# A nanobody against the FKBP-type domain of mouse FKBP6

The binder covers a surface of loops and short helices on the FKBP-type domain of mouse FKBP6, an inactive peptidyl-prolyl isomerase. This surface mixes aromatic and aliphatic side chains with exposed backbone groups. All structures and binding outcomes here come from computation, and none has been measured.

Target sequence: DASVLVKYSGYLEHMDKPFDSNCFRKTPRLMKLGEDITLWGMELGLLSMRKGELARFLFKPAYAYGTLGCPPLIPPNATVLFEIELIDFL

Starting nanobody: EVQLVESGGGLVQTGDSLRLSCAASGSLSGVYQMAWFRQAPGKQRELVARVWSGGGTQYADFAKVRFTISRDTAKQTVYLQMSSLRPEDTAVYYCAVEVRRRGYWGQGTQVTVSS

Backbone model:
Amino acid sequence: DASVLVKYSGYLEHMDKPFDSNCFRKTPRLMKLGEDITLWGMELGLLSMRKGELARFLFKPAYAYGTLGCPPLIPPNATVLFEIELIDFL
Amino acid sequence: EVQLVESGGGLVQTGDSLRLSCAASGSLSGVYQMAWFRQAPGKQRELVARVWSGGGTQYADFAKVRFTISRDTAKQTVYLQMSSLRPEDTAVYYCAVEVRRRGYWGQGTQVTVSS
């Protein structure tokens, strides 16, 4: 039930351009754990991080978009890389 | 082993609202996500919205303001409330469920929005 301020970029495993990112915005994104969670892996990753930490996570499909994927950008059963900066807990 | 039945589609006018329903039956323990996708003629299937087993949601950019996904776990039903419909929302809408790493899809329900 905590809120976090984050910057993040999500990539398919071998792609250098993110399919999703908020790194270019002037302000970090405020997200509520349990309500705004887009991925299981992201929730778990954020709970493991400390304020100010920049971390990279490799999320297997079971912790990401699963067998359904997120077409057209993310195919079924894709492993994804997320680079996450945890700015603050609120 | 999982069956999905969509309903609620139809022909509507620009600006109208529709509520799509997806009734799921079968072996539903271990649901990871339930979702709505759509596919317009000549276009690739795209996510509209999903709800994760923990209750969190994800919306496509076009859907964030105008559409709401919700879930009734007692009825094993997922809904898509669509408002302010536009001609570009015309598509077949598909319900999907992922249970224990298997994806199941409905047959789709047509939504047609006239100008």
């Amino acid at each position: 039930d905590a809120s976090v301020l984050v910057k993040y970029s999500g990539y398919l495993e071998h792609m250098d351009k993110p399919f999703d990112s908020n790194c270019f915005r002037k302000t970090p994104r405020l997200m509520k754990l349990g309500e705004d969670i887009t991925l299981w892996g992201m929730e778990l990753g954020l709970l493991s991080m400390r304020k100010g930490e920049l971390a990279r996570f490799l999320f297997k499909p079971a912790y990401a978009y699963g067998t359904l994927g997120c077409p057209p950008l993310i195919p079924p059963n894709a492993t994804v890389l997320f680079e996450i900066e945890l700015i603050d807990f609120l | 082993e999982v069956q999905l039945v969509e309903s609620g589609g139809g022909l509507v006018q620009t600006g109208d609202s529709l509520r799509l329903s997806c009734a799921a039956s079968g072996s539903l323990s271990g649901v990871y996500q339930m979702a709505w996708f759509r596919q317009a003629p000549g276009k690739q299937r795209e996510l509209v919205a999903r709800v994760w087993s923990g209750g969190g949601t994800q919306y496509a950019d076009f859907a964030k303001v105008r559409f709401t996904i919700s879930r009734d776990t007692a009825k094993q039903t997922v809904y898509l409330q669509m408002s302010s419909l536009r001609p570009e929302d015309t598509a077949v809408y598909y319900c999907a469920v992922e249970v224990r790493r298997r994806g199941y899809w409905g047959q789709g329900t047509q939504v047609t929005v006239s100008s």

Numbering runs sequentially along each chain and follows no antibody scheme. Every swap is in the binder, and each variant is compared with the parent sequence, the best design up to that point.

## Aromatic residues of CDR1 and CDR2

The first variant changes serine 29 to leucine, tyrosine 32 to aspartate, tryptophan 52 to phenylalanine and threonine 57 to lysine. The takeaway is that predicted binding deteriorates, and no reliable complex emerges. In the parent, Tyr32 rests on target Trp40 and hydrogen-bonds to the backbone of target Ala64. Altering both aromatics may matter more than the peripheral swaps, but the effects cannot be separated.

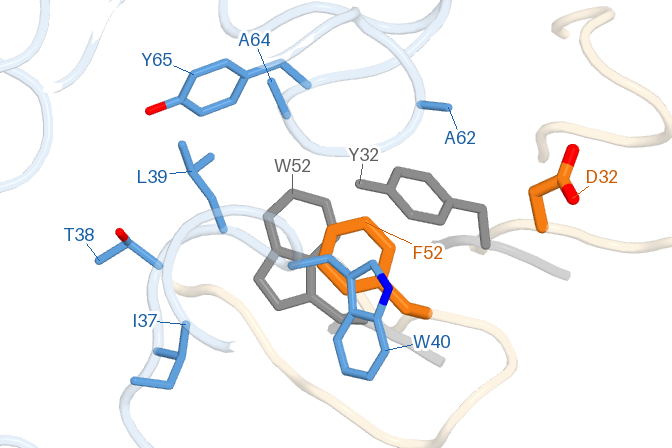
Tryptophan 52 to phenylalanine and tyrosine 32 to aspartate near target Thr38, Trp40 and Tyr65, with old side chains gray, new ones orange and target residues blue. Throughout, dashed lines are the polar contacts of just the one model drawn; the text goes by what most predictions agree on, which may be fewer bonds.

The consequence of tryptophan 52 to serine is weakened predicted binding, with no dependable placement. Trp52 lies against target Thr38, Leu39 and Tyr65 and hydrogen-bonds to the Thr38 backbone. Serine is probably too small to cover this patch.

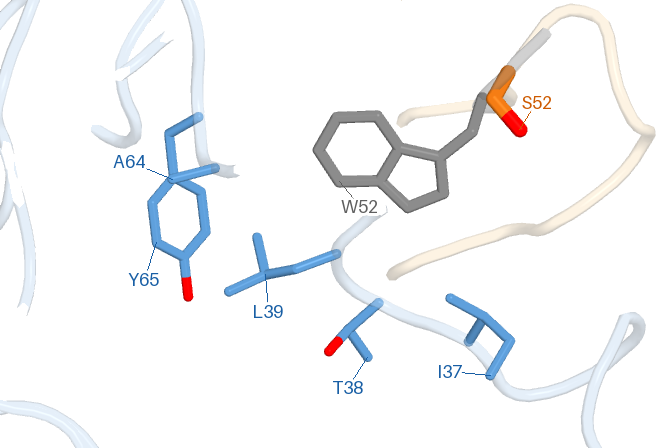
Tryptophan 52 to serine, overlaid on the parent's pose, beside target Thr38, Leu39 and Tyr65.

For tryptophan 52 to phenylalanine alone, the computed verdict is destabilizing for binding, and the pose is again uncertain. Phenylalanine lacks the indole's breadth and its NH donor, so an aromatic ring as such appears insufficient.

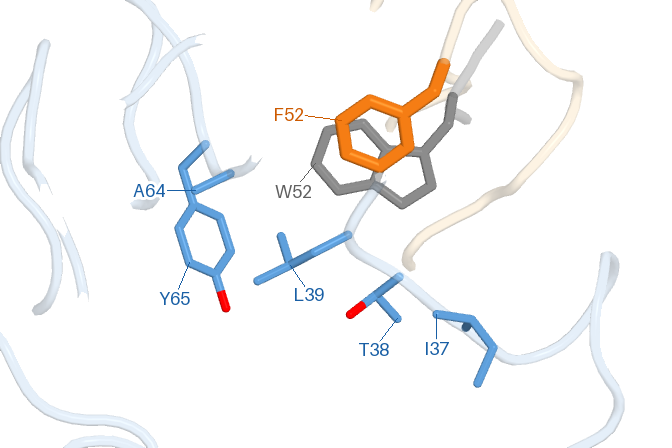
Tryptophan 52 to phenylalanine beside target Thr38, Leu39 and Tyr65.

## CDR3 and the CDR2 turn

With tyrosine 32 to phenylalanine, alanine 35 to asparagine, glutamate 98 to asparagine and arginine 102 to isoleucine, predicted binding seems weaker than the parent's. No clear binding mode results. The variant removes the Tyr32 hydroxyl and the Glu98 carboxylate, which hydrogen-bonds to the side chain and backbone of target Thr67. Either loss could contribute.

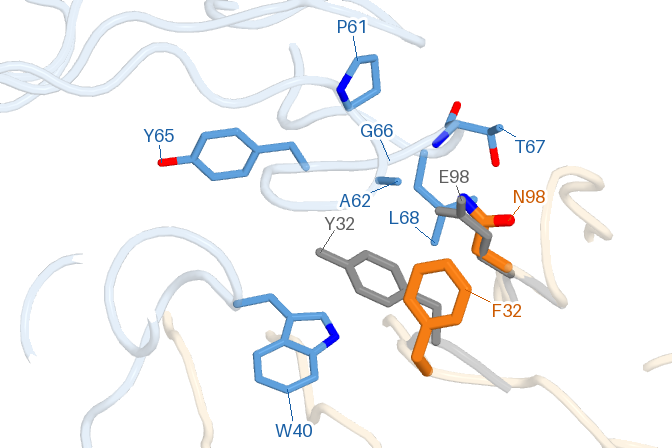
Tyrosine 32 to phenylalanine and glutamate 98 to asparagine, overlaid on the parent's pose, near target Trp40 and Thr67.

The takeaway for glutamate 98 to aspartate is that predicted binding holds steady. Asp98 keeps the hydrogen bonds to target Thr67 and the contact with Leu68, giving up only Gly66. The carboxylate seems to matter more than its reach. The parent retains glutamate.

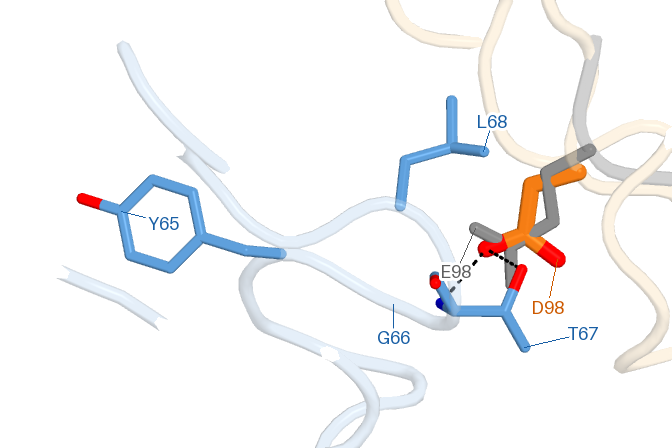
Glutamate 98 to aspartate beside target Gly66, Thr67 and Leu68.

Glutamate's neighbors aside, changing glycine 56 to methionine results in weakened modelled binding and an unresolved pose. Gly56 only grazes target Gly34, Glu35 and Ile37, and there may be too little room for a long side chain.

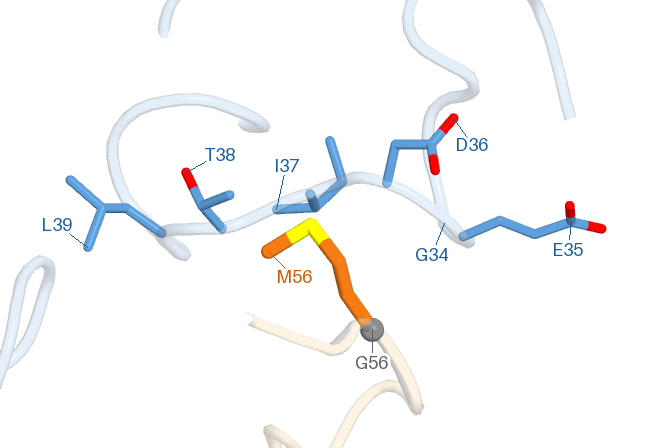
Glycine 56 to methionine, overlaid on the parent's pose, near target Gly34, Glu35 and Ile37.

Combining glycine 55 to proline, glycine 56 to alanine, glutamine 58 to leucine and valine 97 to arginine is predicted to destabilize binding. The complex is poorly defined. None of the original residues makes firm target contact, so the contacts do not explain the result.

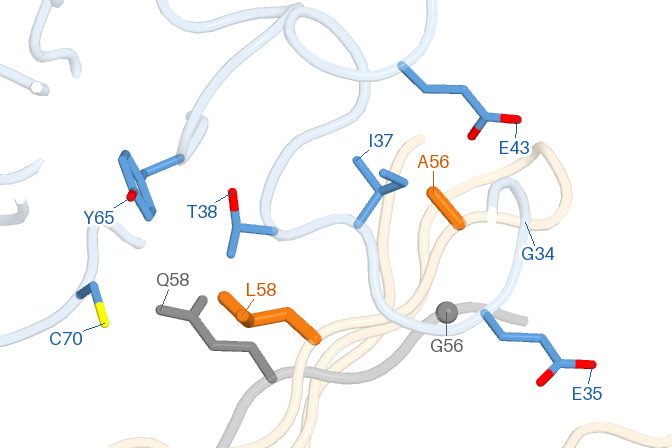
Glycine 56 to alanine and glutamine 58 to leucine near target Glu35, Ile37, Tyr65 and Cys70.

Computed binding strength for the glycine 103 to lysine variant seems lower than the parent's, with no trustworthy pose. Gly103 hydrogen-bonds through its backbone to target Thr67, a close approach that a side chain could crowd or distort.

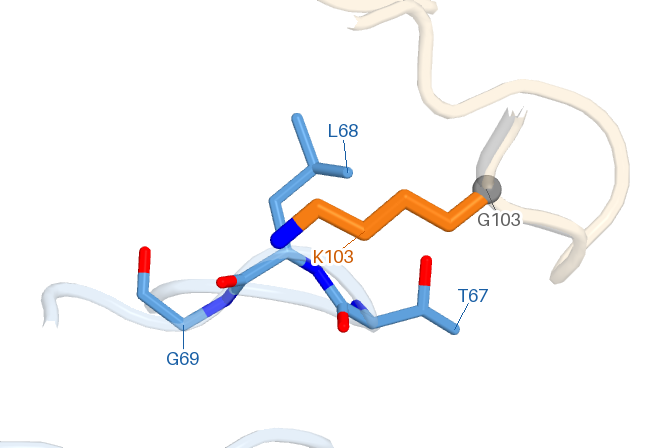
Glycine 103 to lysine, overlaid on the parent's pose, beside target Thr67 and Leu68.

With tyrosine 32 to arginine, glutamate 98 to asparagine, arginine 101 to threonine and arginine 102 to tyrosine, predicted binding deteriorates and the placement is unreliable. The original arginines only brush target Thr67. Losing the ring at 32 or the carboxylate at 98 is a likelier cause, though neither is isolated here.

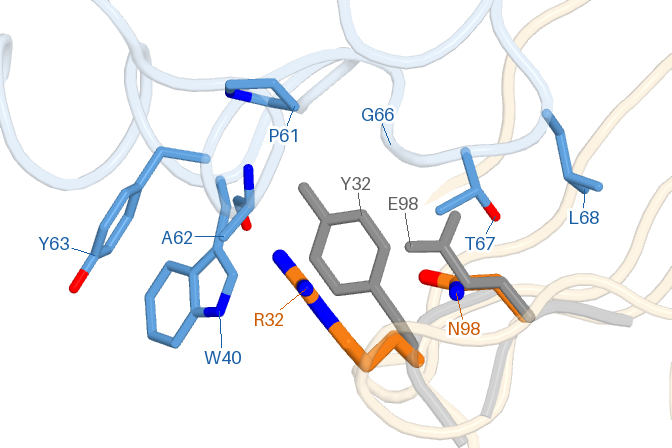
Glutamate 98 to asparagine and tyrosine 32 to arginine, overlaid on the parent's pose, near target Trp40 and Thr67.

## The surface around target Thr38 and Tyr65

The consequence of glycine 54 to arginine is greatly strengthened predicted binding. Gly54 only skims target Gly34, whereas Arg54 forms a salt bridge with target Glu43, lies against Trp40 and hydrogen-bonds to the Thr38 backbone. Binder Thr57 also gains a backbone hydrogen bond to target Thr38. Arginine's length and positive charge plausibly let it reach an acidic partner that glycine leaves unused. This variant becomes the parent.

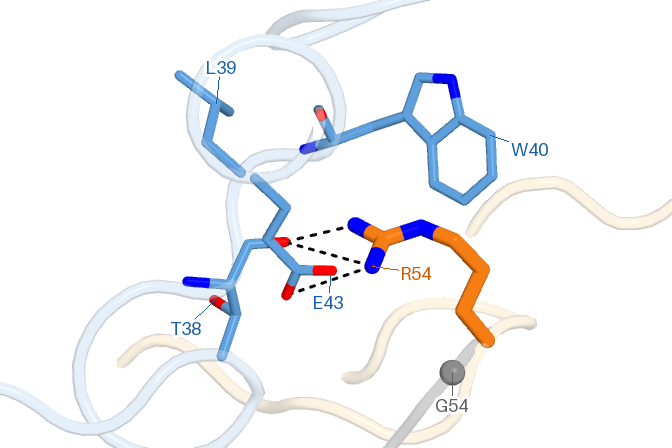
Glycine 54 to arginine beside target Thr38, Trp40 and Glu43.

For glutamine 33 to tryptophan, arginine 50 to serine, serine 53 to methionine and glycine 56 to alanine together, the computed verdict is stabilizing for binding. Trp33 keeps glutamine's hydrogen bond to the target Tyr65 backbone and extends the packing from Leu68 to Tyr65 and Cys70. Met53 meets target Trp40, and Ala56 settles against target Asp36 and Thr38. Binder Tyr32 shifts from target Ala62 toward Trp40 and Ala64.

Ser50 gives up arginine's hydrogen bond to the target Gly69 backbone, and binder Phe37 leaves target Leu68. Added nonpolar contact may outweigh these losses, but no single swap can be credited. All four carry forward.

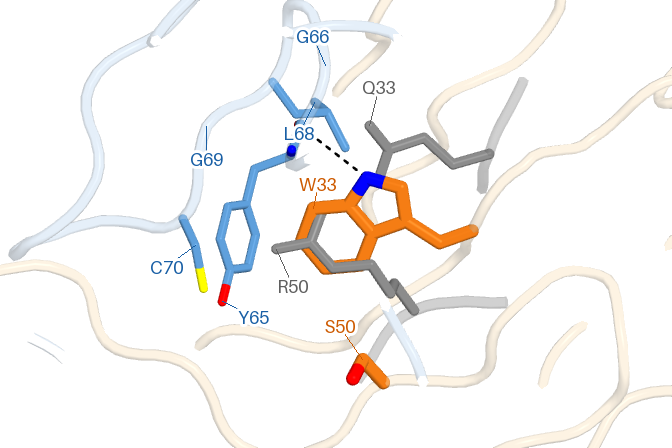
Glutamine 33 to tryptophan and arginine 50 to serine near target Tyr65, Leu68, Gly69 and Cys70.

Predicted binding strength for the threonine 57 to lysine variant seems higher than the parent's. Thr57 by now only grazes target Thr38, and Lys57 makes no persistent contact. Binder Arg101 gains packing on target Ala62, but the contacts offer no direct explanation. Lys57 joins the parent sequence.

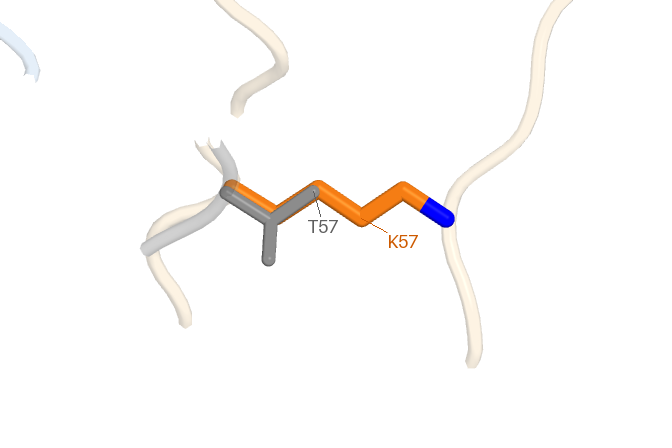
Threonine 57 to lysine, with no target residue near enough to be drawn.

## CDR1 and CDR2 along the target helices

The takeaway for tyrosine 32 to arginine is that predicted binding deteriorates sharply, leaving no credible pose. In this parent, Tyr32 packs against target Trp40 and Ala64 and hydrogen-bonds to the backbones of Trp40, Tyr63 and Ala64. A flexible, charged side chain probably cannot reproduce that fit.

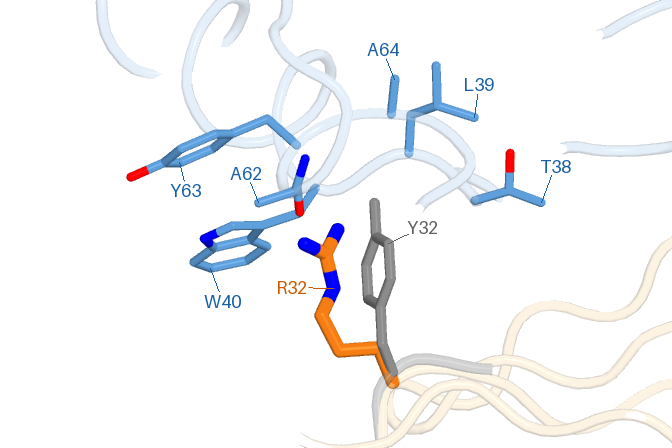
Tyrosine 32 to arginine, overlaid on the parent's pose, near target Trp40, Tyr63 and Ala64.

Together, tyrosine 32 to threonine, tryptophan 52 to phenylalanine, arginine 54 to serine and alanine 56 to methionine lead to greatly weakened modelled binding. The nanobody adopts a different pose. Thr32 moves onto the target patch that Trp52 covers in the parent, while Phe52 and Met56 meet target Phe19 and Asp20. Ser54 hydrogen-bonds around target Asp20, and the Glu43 salt bridge is gone. These new contacts apparently do not compensate for the old ones.

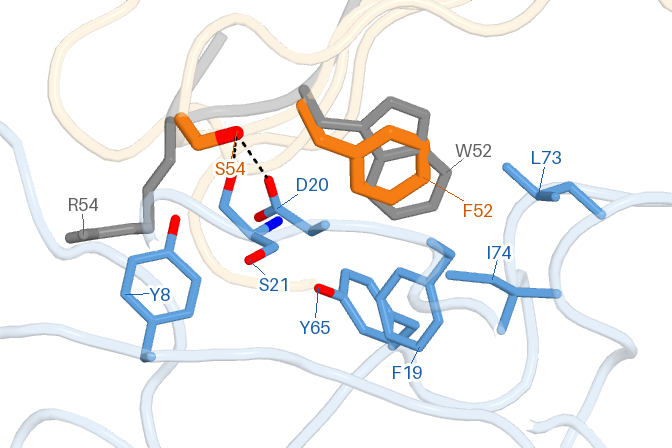
Arginine 54 to serine and tryptophan 52 to phenylalanine, with the parent laid onto the variant's pose, near target Phe19, Asp20 and Tyr65.

For tyrosine 32 to leucine, the computed verdict is strongly destabilizing for binding. Leu32 loses the hydrogen bonds and the packing on target Trp40, and only skirts the stretch from Pro61 to Gly66. Binder Arg101 also leaves target Ala62, and added contacts from Trp52 and Ala56 do not offset this. Hydrophobicity alone seems a poor substitute for a ring with a polar tip.

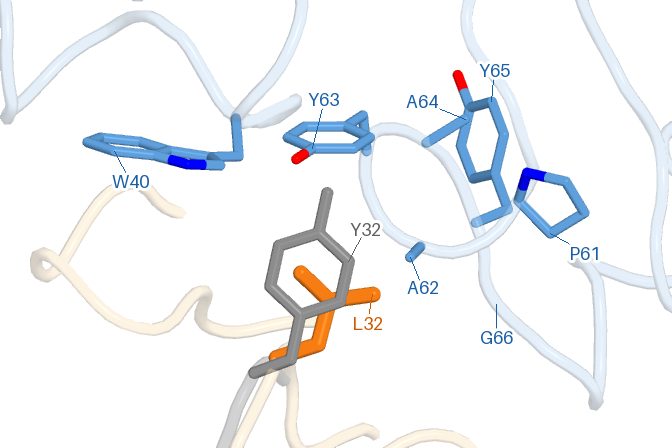
Tyrosine 32 to leucine near target Trp40, Ala62, Tyr63 and Ala64.

Predicted binding strength for the arginine 54 to serine variant seems far below the parent's, and the pose is unresolved. Short, neutral serine cannot form the salt bridge with target Glu43, which supports that pairing as a reason for arginine's benefit.

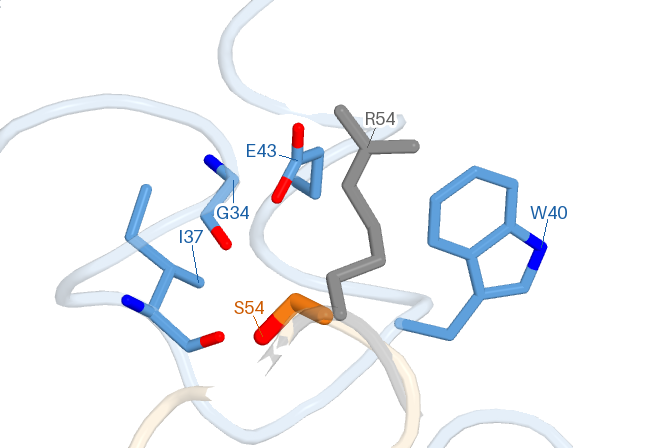
Arginine 54 to serine, overlaid on the parent's pose, near target Gly34, Trp40 and Glu43.

With tryptophan 33 to isoleucine, predicted binding deteriorates markedly and no reliable complex forms in the model. Trp33 contacts target Leu68 and hydrogen-bonds to the Tyr65 backbone. Both tryptophan and the original glutamine have a side-chain donor, which isoleucine lacks, so that bond may be important.

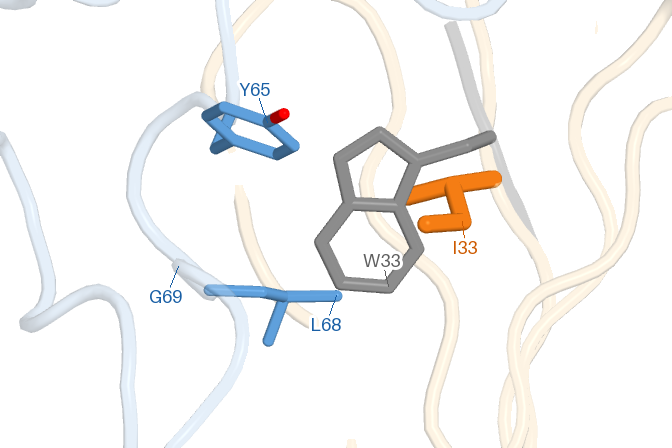
Tryptophan 33 to isoleucine beside target Tyr65, Leu68 and Gly69.

The consequence of tyrosine 32 to arginine, tryptophan 33 to aspartate, glycine 103 to threonine and tyrosine 104 to phenylalanine is much weaker predicted binding, without a dependable pose. Arg32 is already highly unfavorable alone. Asp33 and Thr103 may additionally disturb hydrogen bonds to target Tyr65 and Thr67, but their share is unknown.

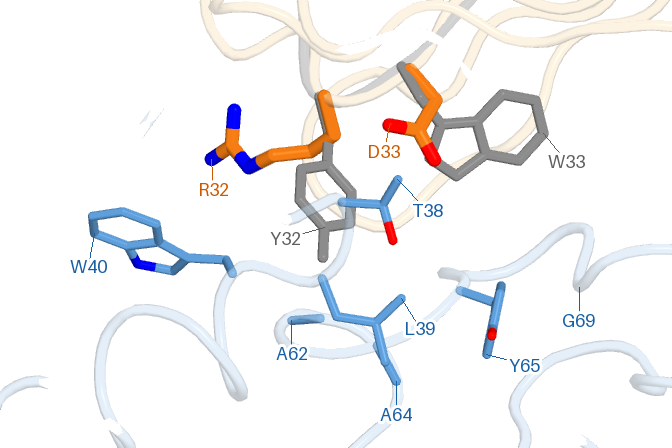
Tyrosine 32 to arginine and tryptophan 33 to aspartate, overlaid on the parent's pose, near target Trp40, Ala64 and Tyr65.

Tryptophan 52 to phenylalanine, applied to the current parent, is predicted to be strongly destabilizing for binding. Phe52 keeps target Thr38 and Leu39 but loses Tyr65. Binder Tyr32 and Trp33 lose their hydrogen bonds to the target Tyr63 and Tyr65 backbones, although some packing appears elsewhere. Trp52 makes no hydrogen bond in this parent, so its size and shape probably matter most and may help position CDR1.

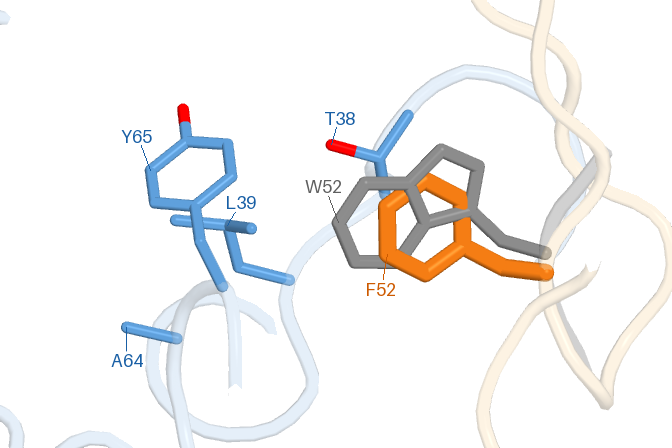
Tryptophan 52 to phenylalanine near target Thr38, Leu39, Ala64 and Tyr65.

## The complete interface

The best design carries Trp33, Ser50, Met53, Arg54, Ala56 and Lys57. It is predicted to bind far better than the starting nanobody, with a confidently modelled interface.

Final sequence: EVQLVESGGGLVQTGDSLRLSCAASGSLSGVYWMAWFRQAPGKQRELVASVWMRGAKQYADFAKVRFTISRDTAKQTVYLQMSSLRPEDTAVYYCAVEVRRRGYWGQGTQVTVSS

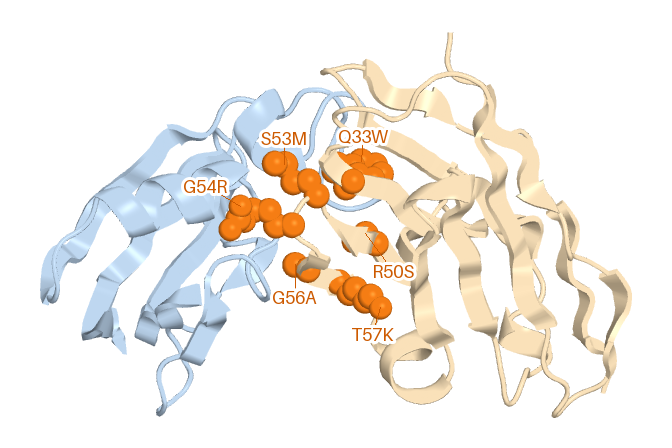
The whole final complex, with the target pale blue, the binder pale orange and side chains that differ from the start as orange spheres.

The predictions favor tyrosine at binder position 32, packing on target Trp40 and bonding to nearby backbone, and tryptophan at 52, spanning target Thr38, Leu39 and Tyr65. Position 33 suits a side chain that can hydrogen-bond to the target Tyr65 backbone while covering Leu68, as tryptophan does. Arginine at 54, paired with target Glu43, gives the clearest single gain.

At target Thr67, the predictions favor a carboxylate of either length at binder position 98 and glycine at 103. Framework Phe37, Leu47 and Trp105 cover the target's Leu68, Cys70 and Pro71, although they remain untested. Lysine at 57 is favored for reasons that are unclear. The swaps to avoid are smaller side chains at 52, leucine or arginine at 32, isoleucine at 33, serine at 54, and bulky residues at 56 or 103.